Engineer: The surface this minibinder covers on its target, a DUF2493 domain-containing protein from Hyphomicrobiales, is a set of strands with the helices and loops that flank them.

The target sequence is MCGGRDYRDEARVSRVLDQLVMAMAESGEHLSCIIHGDAPGADTLANNWAKRRGIPIEKFPANWKRYGRGAGPRRNARMIAEGLPELAIAFPGGRGTADMVSKCHDAWVSVTEVPR

The 74-residue starting binder is RPDRSDRTDGSARVVIAEFPDRSERQRQRVRARSDERVRDDPALFGPGDLEAYLRRGEFRRRLDAAVDADAAAQ

This is the structural model for those sequences.
Amino acid sequence: MCGGRDYRDEARVSRVLDQLVMAMAESGEHLSCIIHGDAPGADTLANNWAKRRGIPIEKFPANWKRYGRGAGPRRNARMIAEGLPELAIAFPGGRGTADMVSKCHDAWVSVTEVPR
Amino acid sequence: RPDRSDRTDGSARVVIAEFPDRSERQRQRVRARSDERVRDDPALFGPGDLEAYLRRGEFRRRLDAAVDADAAAQ
């Protein structure tokens, strides 16, 4: 028996990312890097997936100690400016704002929002 | 152009995000907004940049469909 919602979320994250790799291959593209904020939740699950698949990872942890509540948004801006993503995959259930999704839209980074 | 040498390198970098729960209607509006931005601001891109963005948009829409189908099967 699976151990609750966290286990199901892991399977969902893995399925979505596997679909991403398959869809990229069909388009002649390949996934060269997973960029994430090193937070609990989707970031951690995607990190574990990338490690299992041998996909390069770039982490952007927020400096909560230095910037407090502004650390998240600052980190998100760096993920775009320094990470240079072409696409975003957004998972539901986060407790923060939609800041990252909004920044991606403003920067012309396409976003796939995963349904519940 | 040859299939490998002059593409935007053929690789893609993907960022992971989270968002607060949305209704299906709200989620569809976010998707539609992304499509409208490509359509509404073509003058902001050079020819190669726009083409690459449109290809990723079509790819994104296929991925949207795949994740929706997966969710419905759950």
């Amino acid at each position: 028996m699976c151990g609750g919602r966290d286990y199901r979320d892991e399977a969902r994250v893995s399925r979505v990312l596997d679909q991403l790799v398959m869809a990229m291959a069909e388009s002649g593209e390949h996934l060269s890097c997973i960029i994430h904020g090193d937070a609990p939740g989707a970031d951690t699950l995607a990190n574990n997936w990338a490690k299992r698949r041998g996909i390069p990872i770039e982490k952007f942890p927020a400096n909560w100690k230095r910037y407090g509540r502004g650390a998240g948004p600052r980190r998100n801006a760096r993920m775009i400016a320094e990470g240079l993503p072409e696409l975003a995959i957004a998972f539901p259930g986060g407790r923060g704002t939609a800041d990252m999704v909004s920044k991606c839209h403003d920067a012309w980074v396409s976003v796939t929002e995963v349904p519940r | 152009r040859p299939d490998r040498s002059d593409r935007t390198d053929g690789s893609a970098r993907v960022v992971i995000a989270e968002f607060p729960d949305r209704s299906e209607r709200q989620r569809q509006r976010v998707r539609a907004r992304s499509d409208e931005r490509v359509r509404d601001d073509p003058a902001l891109f050079g020819p190669g940049d726009l083409e690459a963005y449109l290809r990723r948009g079509e790819f994104r829409r296929r991925l949207d469909a795949a994740v929706d189908a997966d969710a419905a099967a759950q």

How do they fit together?

Analyst: The binder's strand pairs with target strands on both sides, and its two helices lie over the neighbouring surface. Every structure and binding effect discussed here is computed, not measured.

Engineer: The first round is R13→G, in the binder's strand. What happens?

Analyst: Predicted affinity falls, so the starting design stays. Arginine rests against target C33 and I35, forms a salt bridge with E58 and hydrogen-bonds to G83, E86 and L87. The glycine variant has no reliable placement, perhaps because it both removes an anchoring side chain and loosens the strand.

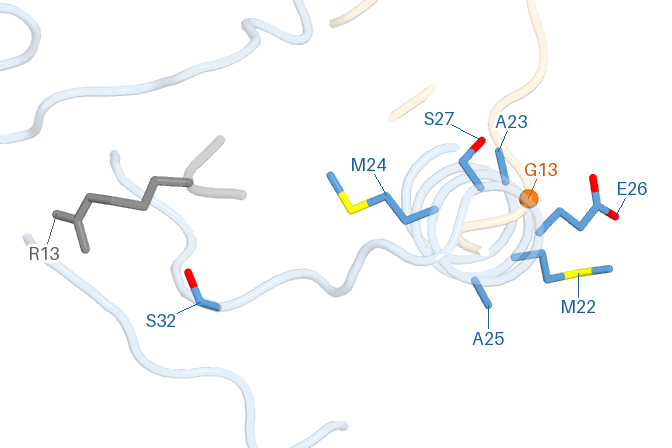
R13→G overlaid on the earlier pose near target M24, E26 and S32, with the old side chain gray, the new residue orange and target residues blue. The close-ups each come from a single predicted structure, whose polar contacts are dashed; some don't hold up in repeat predictions, and the text doesn't count them.

Engineer: What about V38→I, in the first helix?

Analyst: It is predicted to be neutral and is not kept. Either side chain only grazes target W108, so the extra carbon seems to have little to work with.

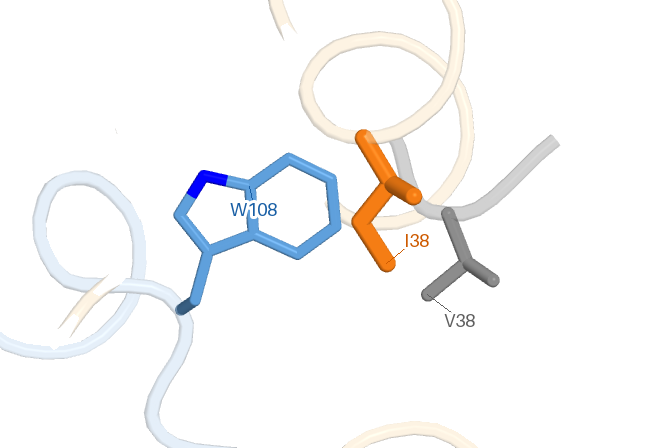
V38→I beside target W108.

Engineer: And I16→V/A17→E, in the strand?

Analyst: The pair ranks worse and is dropped. Binder I16 sits among target I34, H36, A42, A46 and F91, while A17 meets target A90 and M100. The variant's pose is uncertain. Valine may underfill its site, or glutamate may bring charge into a tight nonpolar space, but the effects cannot be separated.

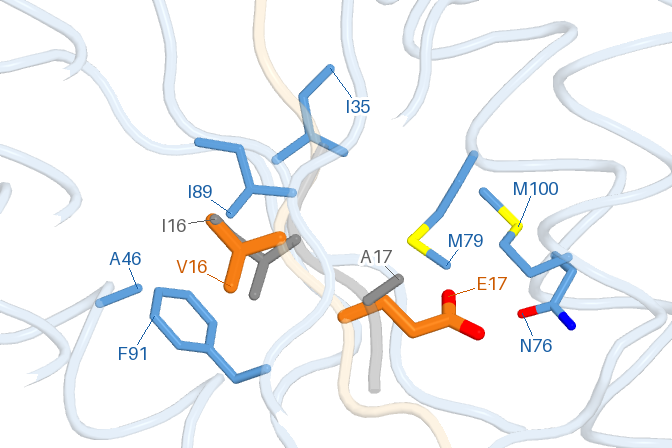
I16→V/A17→E among target I35, A46, F91 and M100.

Engineer: How does D6→F, in the opening loop, fare?

Analyst: Computed binding goes up, making this the best design so far. Neither residue holds a steady contact with the target in this comparison, so the contacts do not explain the gain.

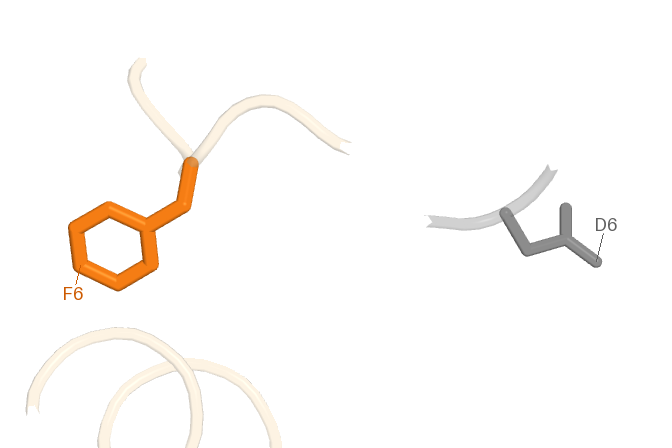
D6→F with the old binder overlaid on the new pose and no target residue near enough to draw.

Engineer: With F6 carried forward, what does F19→T do at the strand's end?

Analyst: It ranks about the same, and phenylalanine stays. Threonine gives up the ring's packing against target A90, F91, P92 and E113 but preserves the backbone hydrogen bonds to F91 and G93. Elsewhere, binder R56 gains a salt bridge to target E29. Backbone pairing may matter more here than the ring.

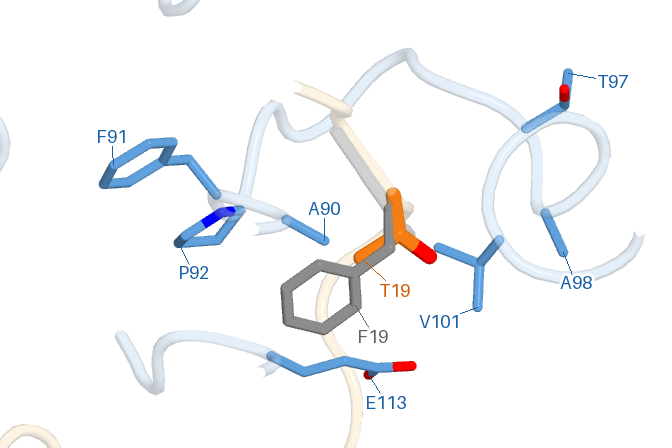
F19→T near target A90, F91, P92 and E113.

Engineer: And next door, E18→F?

Analyst: That is predicted to be deleterious and is set aside. Glutamate hydrogen-bonds to the backbone of target A42. Phenylalanine adds packing against target Y7 and G41 but cannot make that bond, and binder F19 loses its backbone bond to target G93. The added packing apparently does not repay those polar losses.

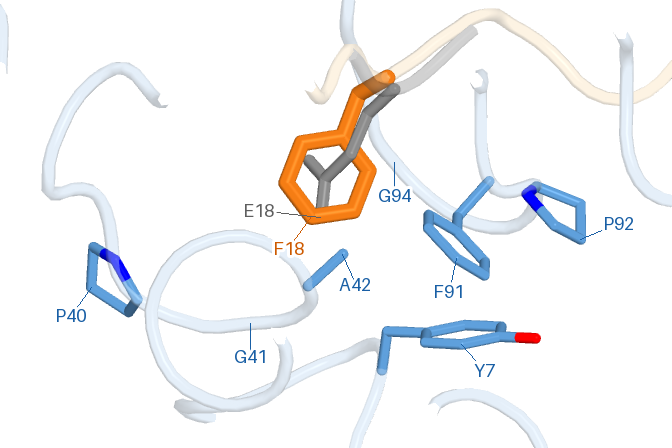
E18→F near target Y7, G41, A42 and G94.

Engineer: What of R22→H, in the loop after the strand?

Analyst: Predicted affinity holds level, so arginine remains. Its packing and salt bridge with target E113 give way to a histidine hydrogen bond with the same residue, which may be an adequate substitute.

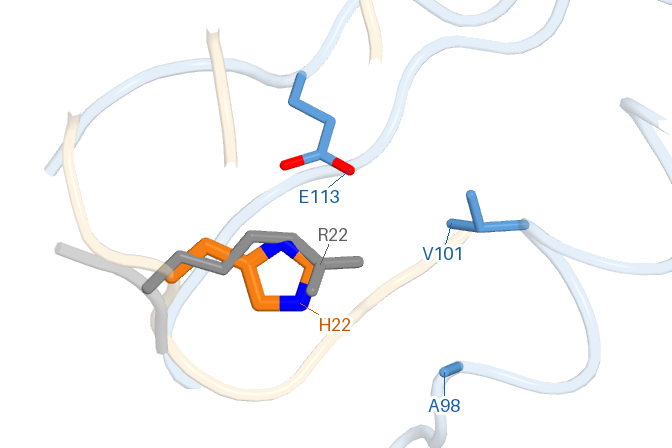
R22→H near target A98, V101 and E113.

Engineer: Back in the strand, how does R13→T compare?

Analyst: It ranks far worse and is discarded. No dependable pose emerges. Threonine generally suits strands, so flexibility alone is unlikely to explain both this result and glycine's. Both lack arginine's length and positive charge, suggesting that the reach to target E58 and G83 matters.

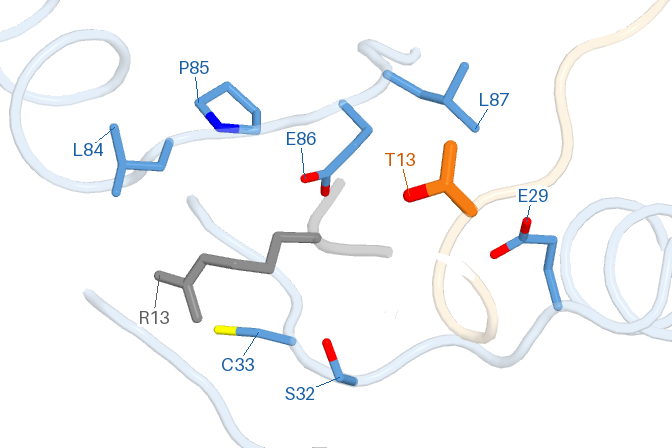
R13→T overlaid on the earlier pose near target C33, P85, E86 and L87.

Engineer: The next round is F59→V, in the second helix. What is the result?

Analyst: Predicted affinity rises, and this becomes the best design so far. Valine keeps the ring's contacts with target M24 and L87 and adds A23. Binder R60 gains a hydrogen bond to target T112, and binder R62 trades its bond to target S27 for packing against A23. A smaller side chain may let the helix settle more comfortably.

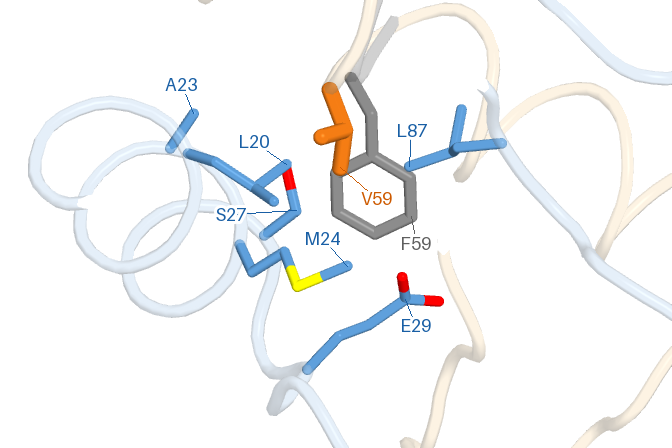
F59→V among target L20, A23, M24 and L87.

Engineer: What about S11→F/D70→F, in the strand and second helix?

Analyst: Computed binding goes down sharply, and neither mutation is kept. Binder S11 lies against target H30, and D70 forms salt bridges with target R12 and R15. The variant cannot be placed with confidence. Losing those charge pairs, crowding the strand's start, or both could be responsible.

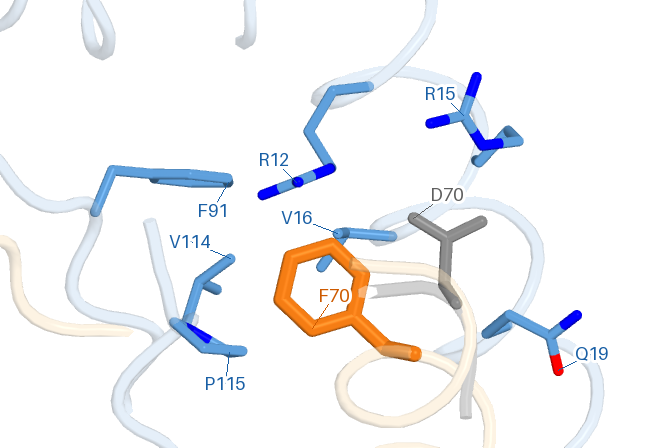
D70→F overlaid on the earlier pose near target R12, R15 and V16.

Engineer: And D41→A, in the first helix?

Analyst: This is predicted to be beneficial and is carried forward. Aspartate has no stable target contact, and alanine merely brushes target W108. Along the helix, though, binder V30 gains packing against target V101 and E113, and binder S34 bonds to target H105, while two loop residues lose contacts. Alanine favors helices, so the benefit may be indirect.

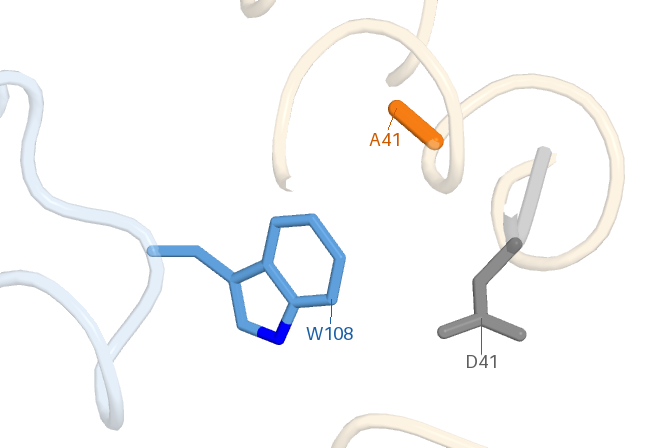
D41→A near target W108, with the old binder overlaid on the new pose.

Engineer: What comes of V15→M/D21→A, in the strand and following loop?

Analyst: The ranking is essentially unchanged, so the pair is not adopted. Methionine exchanges target I35 for I80 while keeping M79, P85, A88 and M100. Alanine touches target R116 but loses aspartate's salt bridge to it. From this round alone, both could be harmless or they could cancel.

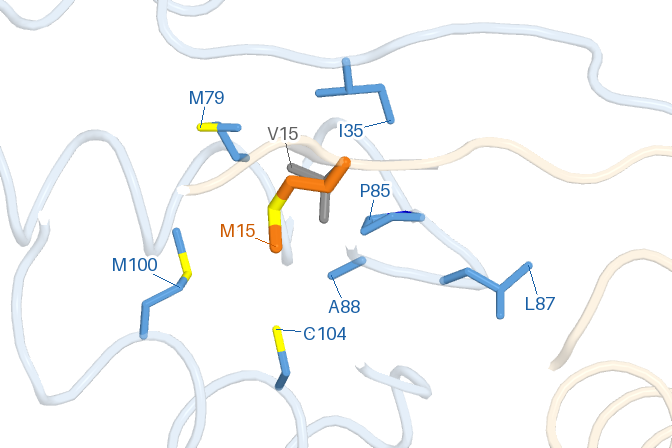
V15→M among target I35, M79, P85 and M100.

Engineer: And V15→L?

Analyst: Computed binding stays about level, and valine remains. Leucine loses target I35 but retains the other nonpolar neighbours and the backbone bonds to L87 and I89. The site appears to accept several hydrophobic shapes.

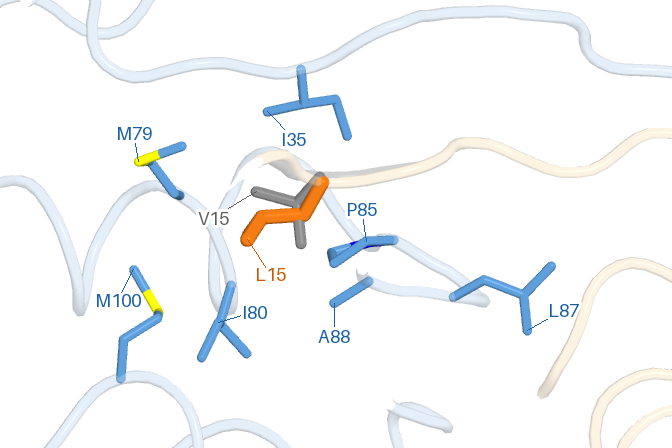
V15→L among target I35, M79, A88 and M100.

Engineer: How about R4→N/V14→F, in the opening loop and strand?

Analyst: Predicted affinity falls, and both are dropped. Asparagine loses arginine's hydrogen bonds to the backbone of target P85 and A107. Phenylalanine keeps valine's contacts with target L20, L31, L87 and I89 and adds L17 and I34, while binder V30 loses target V101. The ring may crowd its site, but the lost loop bonds could equally explain the result.

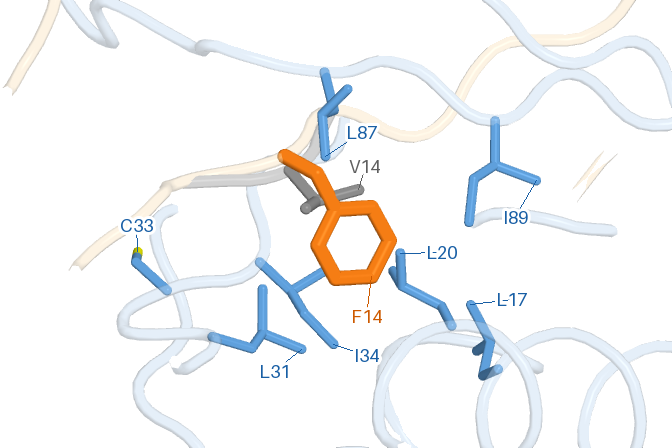
V14→F among target L17, L20, L31 and I89.

Engineer: What does D40→E do in the first helix?

Analyst: It is predicted to be neutral and is left out. Both acids only skim target W108, so neither charge nor contact really changes.

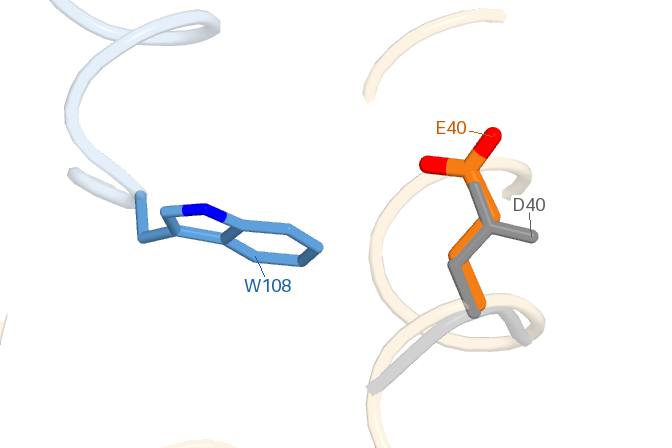
D40→E beside target W108.

Engineer: And V15→M by itself?

Analyst: It ranks level with the best design so far, which stands. Methionine again reaches target I80 instead of I35, and binder A17 loses its contact with target M100. It looks like an even exchange.

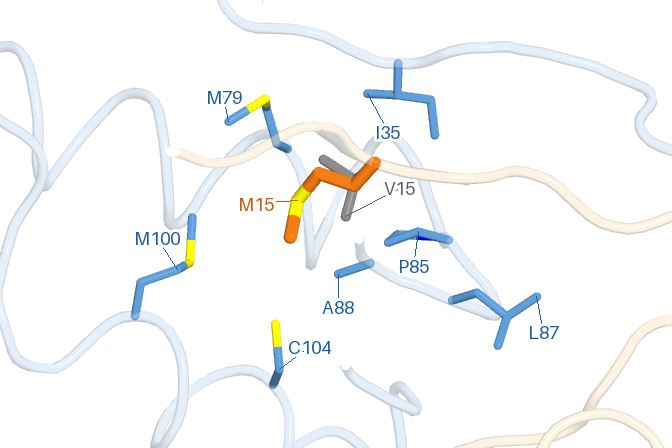
V15→M near target M79, A88, M100 and C104.

Engineer: What about V15→M/F19→I, both in the strand?

Analyst: Computed binding goes up, and both are kept. Methionine makes the same exchange as before. Isoleucine leaves the side-chain contacts with target F91 and P92 for V101, retaining A90, E113 and the backbone bonds. Nearby, binder D21 gains a salt bridge to target R5. Since V15→M alone is neutral, F19→I seems necessary for the gain, though it may depend on methionine. Threonine is also branched but was neutral here, so isoleucine's greater nonpolar reach may be what counts.

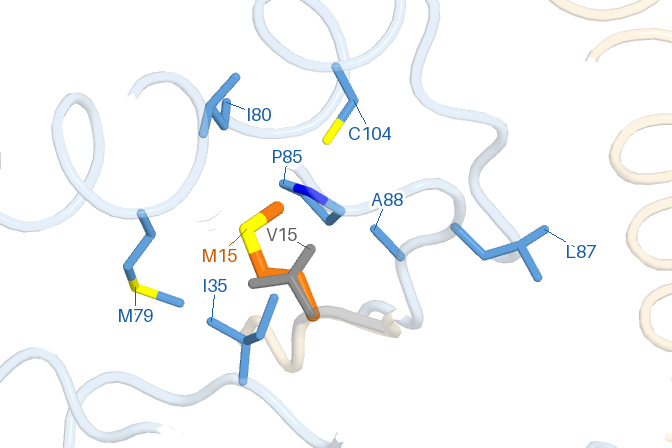
V15→M among target I35, M79, I80 and A88.

Engineer: Which design is best overall?

Analyst: The one carrying D6→F/V15→M/F19→I/D41→A/F59→V. It ranks far better than the start, and its interface is predicted with confidence.

Its sequence is RPDRSFRTDGSARVMIAEIPDRSERQRQRVRARSDERVRDAPALFGPGDLEAYLRRGEVRRRLDAAVDADAAAQ

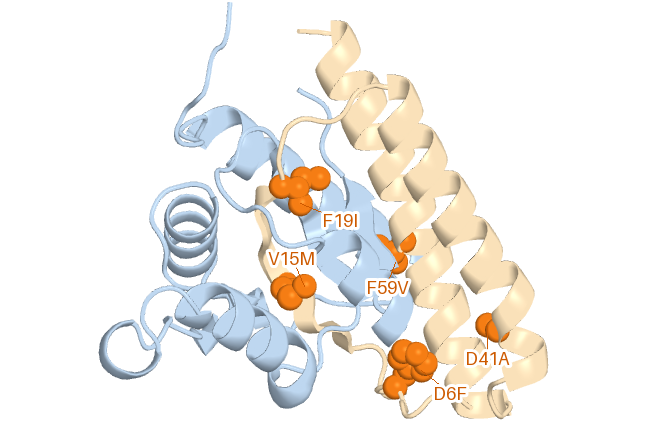
The whole final complex, with the target pale blue, the binder pale orange and side chains that differ from the start as orange spheres.

Engineer: So what does this target want from a binder?

Analyst: The predictions favor a strand hydrogen-bonded along both edges, with arginine at binder position 13 reaching target E58 and glutamate at 18 bonding to target A42. Between them they favor a nonpolar run: V14, I16 and A17, with valine, leucine or methionine at 15. Methionine there with isoleucine at 19 ranks best. Outside the strand, they prefer compact valine at 59, alanine at 41 and phenylalanine at 6, which touches target W108 in the final model.

They argue against shortening binder R13 or replacing E18 with a ring. Keeping D70 opposite the target's arginines, retaining R4 and I16, and avoiding bulk at 11 and 14 or charge at 17 also look prudent, although that evidence comes only from paired mutations.